Q: How does a nanobody grip a largely helical surface where greasy side chains, which favor burial, lie among charged and polar ones that need water or a partner? The target is an MmcQ-like protein from Pedobacter.

Target: MITAAWIESVCLDFEGVTEHPHFDKKAFKFKNRIFATLDFERGKLSIKLSEIDQSVFCDFQPEKIYRANGAWGKQGWTIFAFNTLKSAMLIDALTLGYVMISQNKNKLS

Starting nanobody, numbered sequentially: QVQLQESGGGLVQAGGSLRLSCAASGSIGSIYFTGWYRQAPGKQREFVAISTLFGDYYAGSVKGRFTISRDNAKNTVYLQMNSLEPEDTAVYYCNVMLGIQQYWGQGTQVTVSA

Structure prediction before any mutation:
């Protein structure tokens, strides 16, 4: 069972990441930039991913992993309905989001 | 510092097979994520196969024909490509991520003739 505390621990283990309240959600930031938000009550984790990484996860399970609406999705925001997803996949997705926000280079390629 | 060396590309007829290798050298720890990507002339780069801690992910166009694998003892990543089609023609790049540091190969040309 995936808990809020577990998601928080995964995010906070990344170097330089801090947790902040964000309306009725929680935001995880690196150098004052948000790379993930947790809406635990709705079972949604939003992660900012490169376009290529979005395609990987969205193709894998499109009913549970999909681009955010409108401009947010085009900026890389990707919604994970995590209650039916494996924890290892969430670690993979969060790690790739962290790599993207923490590196100066654009995504893979 | 890690260096990647790709090999196994070349010219092959449609329906044939190739096996790409990507050997990592230098000071290397456990590989967390690795993958193969490709770019044809005039097209955007696309992922082909990615191997993560969770499992393997394949682009829809190659699923069932290509298999990514790794040999951690040799620090080598492989892409077995079967049933090749002309549309698989591209430069193939390997990528290895160690911790949060990413490393890229120089690419190897794969050409599939009709």
């Amino acid at each position: 069972m995936i808990t809020a505390a577990w998601i928080e621990s995964v995010c906070l283990d990344f170097e330089g990441v801090t947790e902040h309240p964000h309306f009725d959600k929680k935001a995880f930031k690196f150098k004052n930039r948000i790379f993930a938000t947790l809406d635990f009550e709705r079972g949604k984790l939003s992660i900012k991913l490169s376009e290529i990484d979005q395609s990987v996860f969205c193709d894998f399970q499109p009913e549970k992993i999909y681009r955010a609406n409108g401009a947010w999705g085009k900026q890389g925001w990707t919604i994970f309905a995590f209650n039916t997803l494996k924890s290892a996949m969430l670690i993979d997705a969060l790690t790739l989001g962290y790599v993207m926000i923490s590196q100066n280079k654009n995504k893979l390629s | 510092q890690v260096q990647l060396q790709e090999s196994g590309g070349g010219l092959v007829q449609a329906g044939g097979s190739l096996r790409l290798s990507c050997a990592a050298s230098g000071s290397i720890g456990s590989i967390y994520f690795t993958g193969w990507y490709r770019q044809a002339p005039g097209k955007q780069r696309e992922f082909v196969a990615i191997s993560t801690l969770f499992g393997d992910y394949y682009a829809g166009s190659v699923k069932g024909r290509f298999t990514i694998s790794r040999d951690n003892a040799k620090n080598t990543v492989y892409l077995q490509m079967n049933s090749l089609e002309p549309e698989d023609t591209a430069v193939y790049y390997c990528n290895v991520m160690l911790g949060i540091q990413q490393y890229w190969g120089q690419g190897t040309q794969v050409t599939v003739s009709a």

A: It has to cover the former while satisfying the latter. Here the binder's CDR2 meets target Phe60, Met89 and Asp92, its CDR3 reaches Val99, and its framework covers Ile52 and Val56. All structures and binding effects are computed estimates that experiments would need to confirm.

Q: What's the likely effect of Y57P in CDR2?

A: Likely a large loss in binding. Binder Tyr57 rests against target Val56 and Phe60, whereas the proline variant has no reliable pose. Proline probably sacrifices that aromatic cover and constrains the backbone.

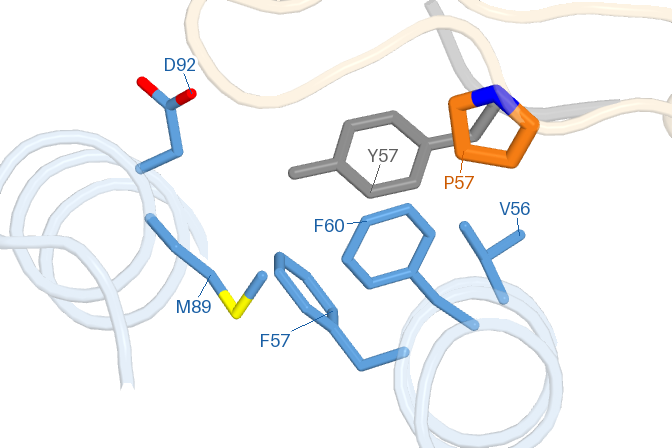
Y57P near target Val56, Phe60 and Asp92, with the old side chain gray, the new one orange and target residues blue. Dashes in these pictures mark polar contacts in a single prediction; the discussion ignores those that don't recur across predictions.

Q: Does L53N, also in CDR2, push affinity up or down?

A: Down, by prediction. Binder Leu53 only grazes target Asp92, yet asparagine leaves the docking uncertain. So faint a contact doesn't explain the loss.

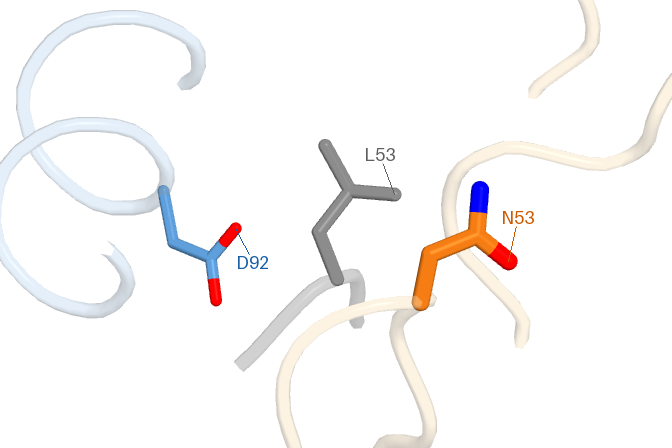
L53N beside target Asp92.

Q: Does F33K/F54I undermine what the design already does well?

A: Yes, severely, in the model. Phe33 in CDR1 lies against target Asp92 and Leu96. Phe54 in CDR2 covers target Phe60, Lys86, Ala88 and Met89, and its backbone hydrogen-bonds to Asp92. With both rings gone, no convincing pose emerges, though either swap could be responsible.

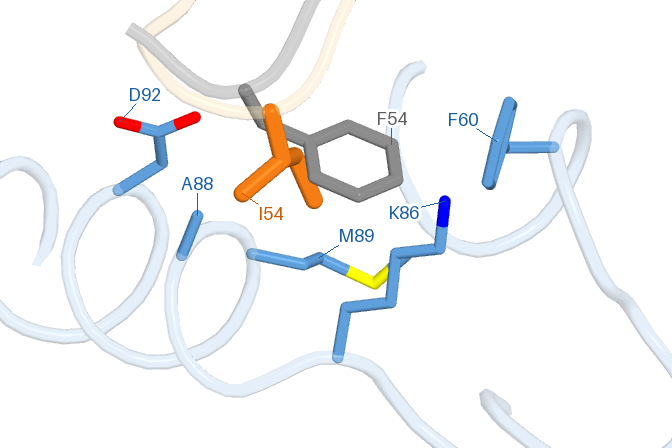
F54I, laid onto the earlier design's pose, near target Phe60, Ala88 and Met89.

Q: Does G55M in CDR2 weaken the interaction?

A: No, the predicted interaction tightens greatly. Binder Gly55 makes no lasting contact, while methionine settles against target Phe60, Ala88 and Met89, and binder Tyr57 now reaches Met89 too. A flexible, nonpolar chain seems to fill unused space. This becomes the best design so far.

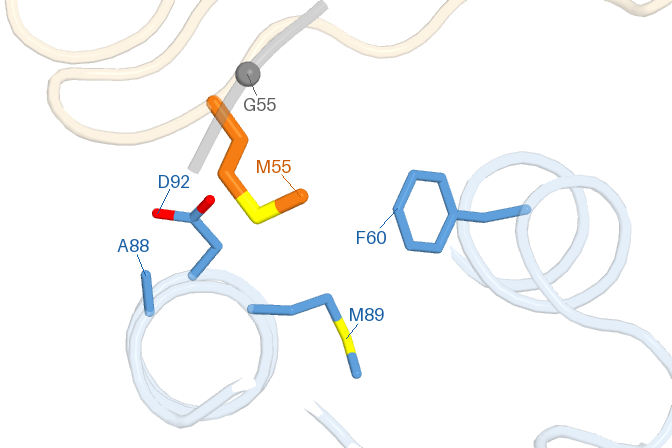
G55M beside target Phe60, Ala88 and Met89.

Q: True or false: adding Y57K makes it a weaker binder.

A: True, it is predicted to become much weaker, with no dependable pose. In the best design so far, Tyr57 spans target Val56, Phe57, Phe60, Met89 and Asp92, hydrogen-bonding to the last. Lysine could pair with aspartate, but presumably cannot replace a ring among those nonpolar neighbors.

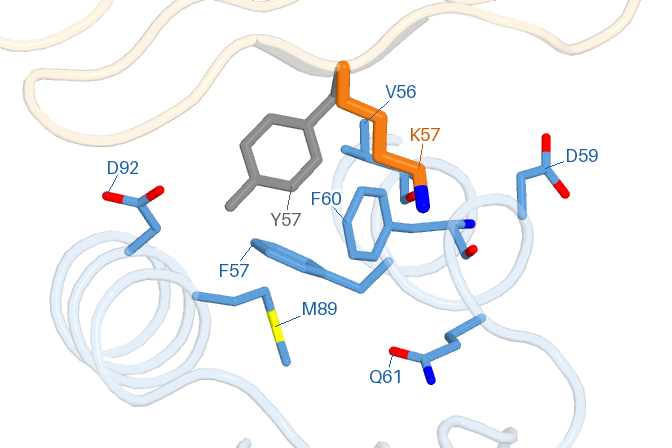
Y57K, laid onto the earlier design's pose, near target Val56, Phe60 and Asp92.

Q: Does the CDR3 variant L98E/I100T lose or gain affinity?

A: Neither, as modelled. Binder position 98 has no stable contact as leucine or glutamate. Ile100 only skims the target, while threonine sits against Tyr98 and Val99 and bonds through its backbone to Gln103. The closer fit brings no net benefit, so the pair is dropped.

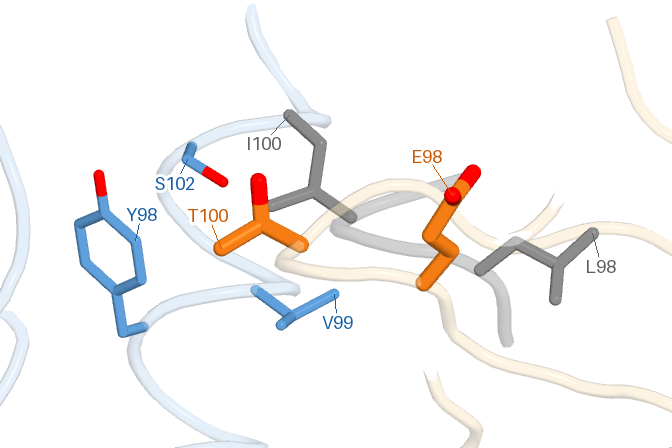
L98E/I100T near target Tyr98, Val99 and Ser102.

Q: What's the likely effect of D56I/I100T?

A: Likely a gain in binding. Binder Thr100 touches target Val99 and hydrogen-bonds to Gln103 through both backbone and side chain, the latter impossible for isoleucine. In CDR2, Ile56 brushes target Phe60, where aspartate made no regular contact, and binder Met55 reaches Lys86. The credit can't be divided, and both swaps enter the best design so far.

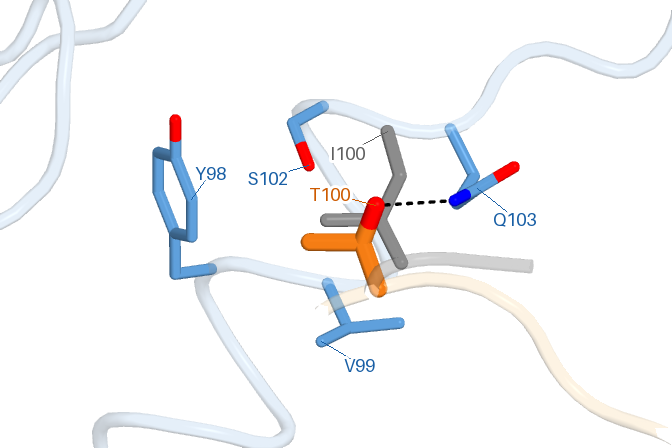
I100T beside target Val99 and Gln103.

Q: Does F33V push affinity up or down?

A: Down, the prediction says. Binder Phe33 leans on target Asp92 and Leu96, but valine scarcely reaches Leu96, and binder Met55 loses Lys86. Valine is nonpolar too, but apparently too short.

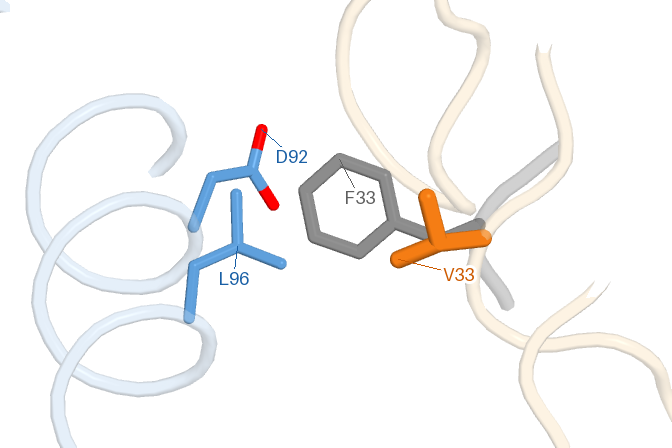
F33V beside target Asp92 and Leu96.

Q: Does Y32K/M97V undermine the best design so far?

A: Yes, it lowers predicted binding. Tyr32 in CDR1 hydrogen-bonds to target Asp92 and touches Thr95, while lysine holds neither. Met97 in CDR3 covers target Leu96 and Val99, while valine just grazes Val99. Binder Phe33 picks up Thr95, which seemingly doesn't compensate.

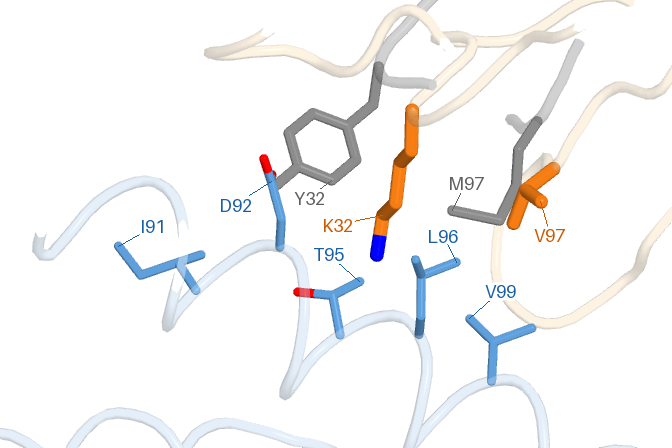
Y32K/M97V near target Asp92, Thr95, Leu96 and Val99.

Q: Does Y57S/M97Y weaken the interaction?

A: Yes, the computed interaction weakens sharply, and no trustworthy pose remains. Serine keeps a hydroxyl but lacks the ring and reach of binder Tyr57. Tyrosine at 97 may also fit poorly where methionine met target Leu96 and Val99.

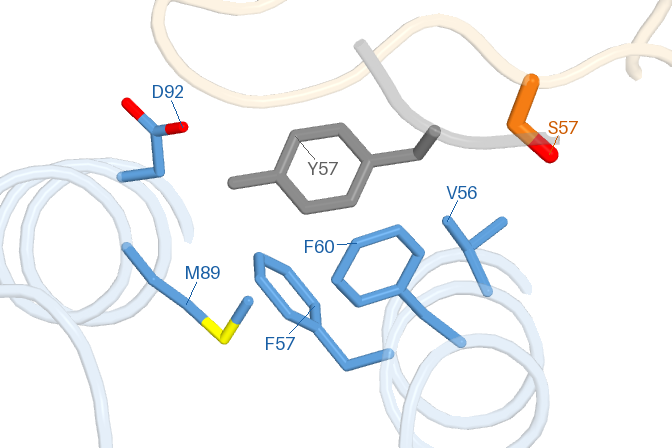
Y57S near target Val56, Phe60, Met89 and Asp92.

Q: True or false: T52G/T100R makes it a weaker binder.

A: True, far weaker by prediction. In CDR2, glycine gives up Thr52's hydrogen bond to target Asp92, although binder Leu53 forms a backbone bond there. Arg100 lies along target Tyr98 and Ser102, abandoning Val99 and both bonds to Gln103. Losing polar anchors in two loops plausibly explains the drop.

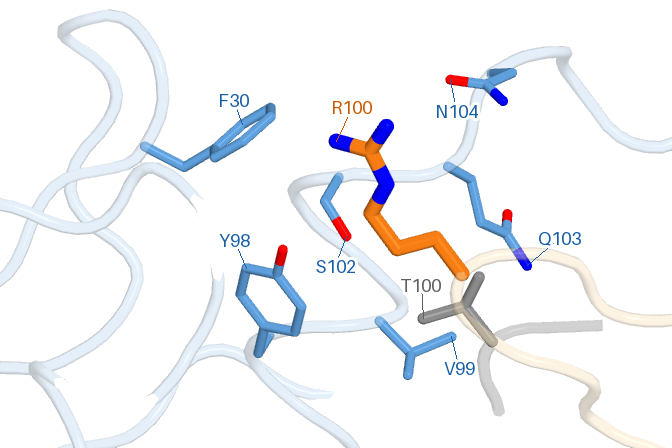
T100R near target Tyr98, Ser102 and Gln103.

Q: Does Y57F/T100L lose or gain affinity?

A: It loses a great deal of predicted affinity. Binder Phe57 keeps target Val56, Phe57 and Phe60 but releases Met89 and Asp92. Leu100 meets target Tyr98 and Val99, retaining only the backbone bond to Gln103. Binder Tyr32 and Met55 lose contacts too. Each swap removes a bonding hydroxyl, so either may matter.

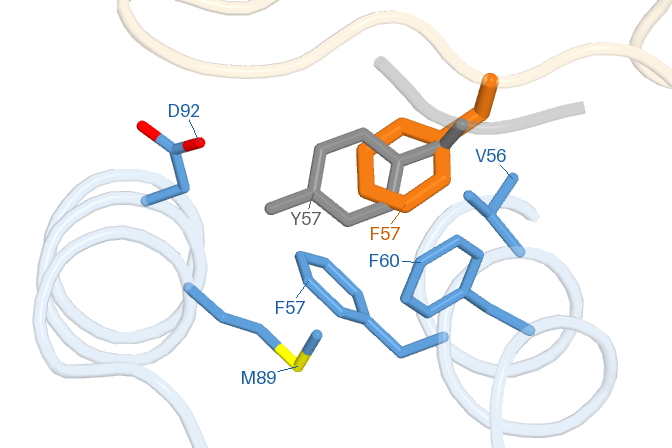
Y57F near target Phe60, Met89 and Asp92.

Q: What's the likely effect of T52I/I56M?

A: Likely a loss in binding. Binder Ile52 presses against target Asp92 and Leu96 but cannot offer threonine's hydrogen bond, and Met56 loses the faint touch on Phe60. The backbones of binder Leu53 and Phe54 now bond to Asp92, while Tyr32 lets go. Backbone partners may be an inadequate substitute for hydroxyls here.

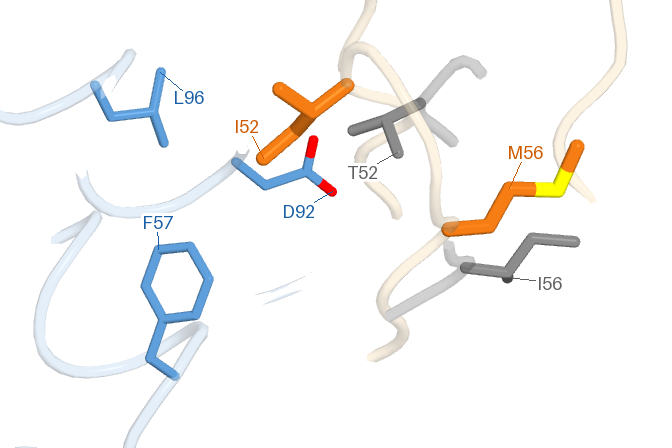
T52I/I56M near target Phe57, Asp92 and Leu96.

Q: Does M55F/Y58F push affinity up or down?

A: Steeply down, in the model. Binder Phe55 meets the same target residues as methionine, and position 58 in CDR2 stays out of contact. However, binder Tyr57 no longer nestles against Met89 and Asp92. A rigid ring at 55 may crowd it, though Y58F could also contribute.

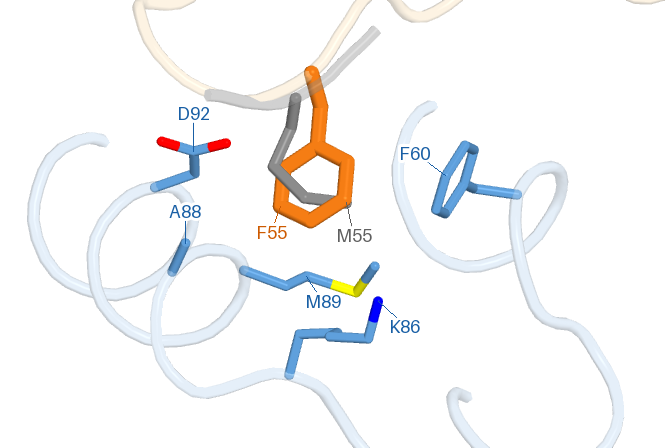
M55F beside target Phe60, Lys86, Ala88 and Met89.

Q: Does I31F/T52S undermine the best design so far?

A: No, it is predicted to build on it. Binder Ser52 keeps the hydrogen bond to target Asp92 without threonine's extra bulk against it. Position 31 in CDR1 has no persistent contact before or after, so the contacts don't clearly explain the gain. Both swaps carry forward.

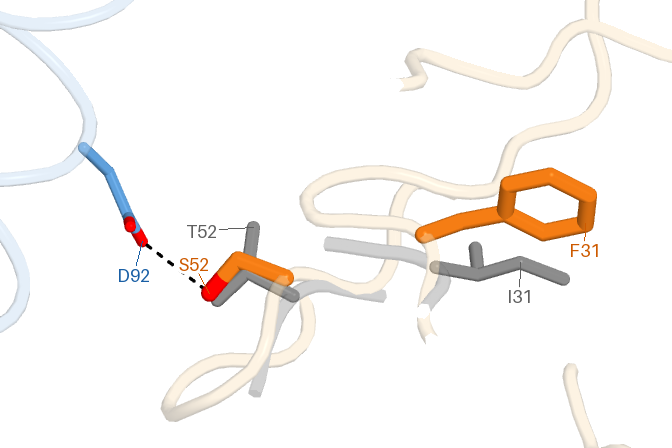
I31F/T52S with target Asp92.

Q: Does Y32L/Q102R weaken the interaction?

A: No, the modelled interaction is essentially unaffected. Binder Leu32 forfeits tyrosine's bond to target Asp92 and only brushes Thr95. In CDR3, Arg102 trades a glancing contact with target Val99 for a salt bridge to Asp53, while binder Gln101 loses its bond to Gln103. Gains and losses may cancel, and the pair isn't kept.

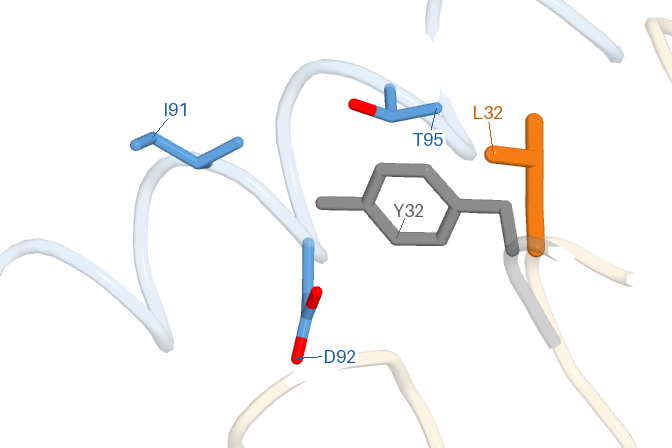
Y32L near target Asp92 and Thr95.

Q: True or false: Y57F alone makes it a weaker binder.

A: True, it is expected to become much weaker. Phenylalanine retains target Val56, Phe57, Phe60 and Met89 but loses Asp92. Binder Met55 also releases Lys86, and Gln101 releases Gln103. Since only a hydroxyl is removed, its bond to Asp92 appears to steady the wider interface.

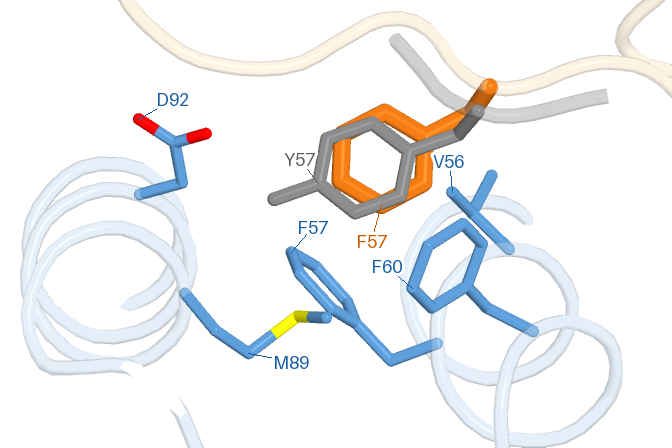
Y57F beside target Val56, Phe60, Met89 and Asp92.

Q: Which design is best overall?

A: The one carrying I31F/T52S/G55M/D56I/I100T, which has a confidently modelled interface and is predicted to bind far better than the start.

Final nanobody: QVQLQESGGGLVQAGGSLRLSCAASGSIGSFYFTGWYRQAPGKQREFVAISSLFMIYYAGSVKGRFTISRDNAKNTVYLQMNSLEPEDTAVYYCNVMLGTQQYWGQGTQVTVSA

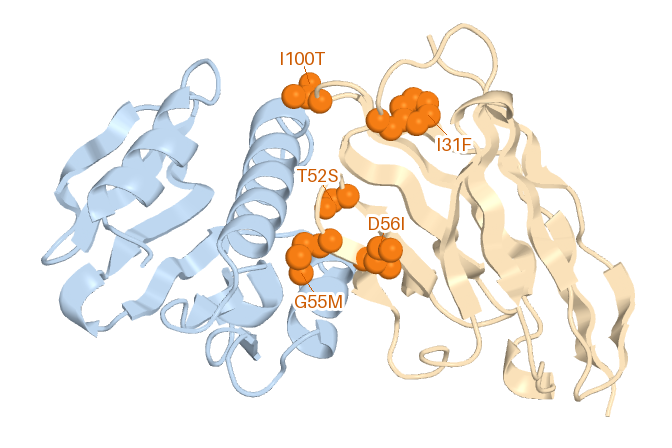
The final complex, with the target pale blue, the binder pale orange and side chains that differ from the start as orange spheres.

Q: What does this target want from a binder?

A: The predictions favor nonpolar cover around target Phe60 and Met89, with hydroxyls directed at Asp92. Binder Tyr57 supplies both, and every replacement tried fares badly. Position 55 favors flexible methionine, 33 a large ring against target Leu96, and 52 a small hydroxyl-bearing side chain. Binder Tyr32 adds another bond to Asp92, though a variant without it keeps pace.

In CDR3, the favored design has Met97 against target Val99 and Thr100 bonded to Gln103. The predictions discourage shrinking the contacting rings, stripping the hydroxyl from 57 or 52, or counting on lysine simply because an aspartate is near. Evidence at 52, 97 and 100 comes only from paired swaps, so those preferences are less certain.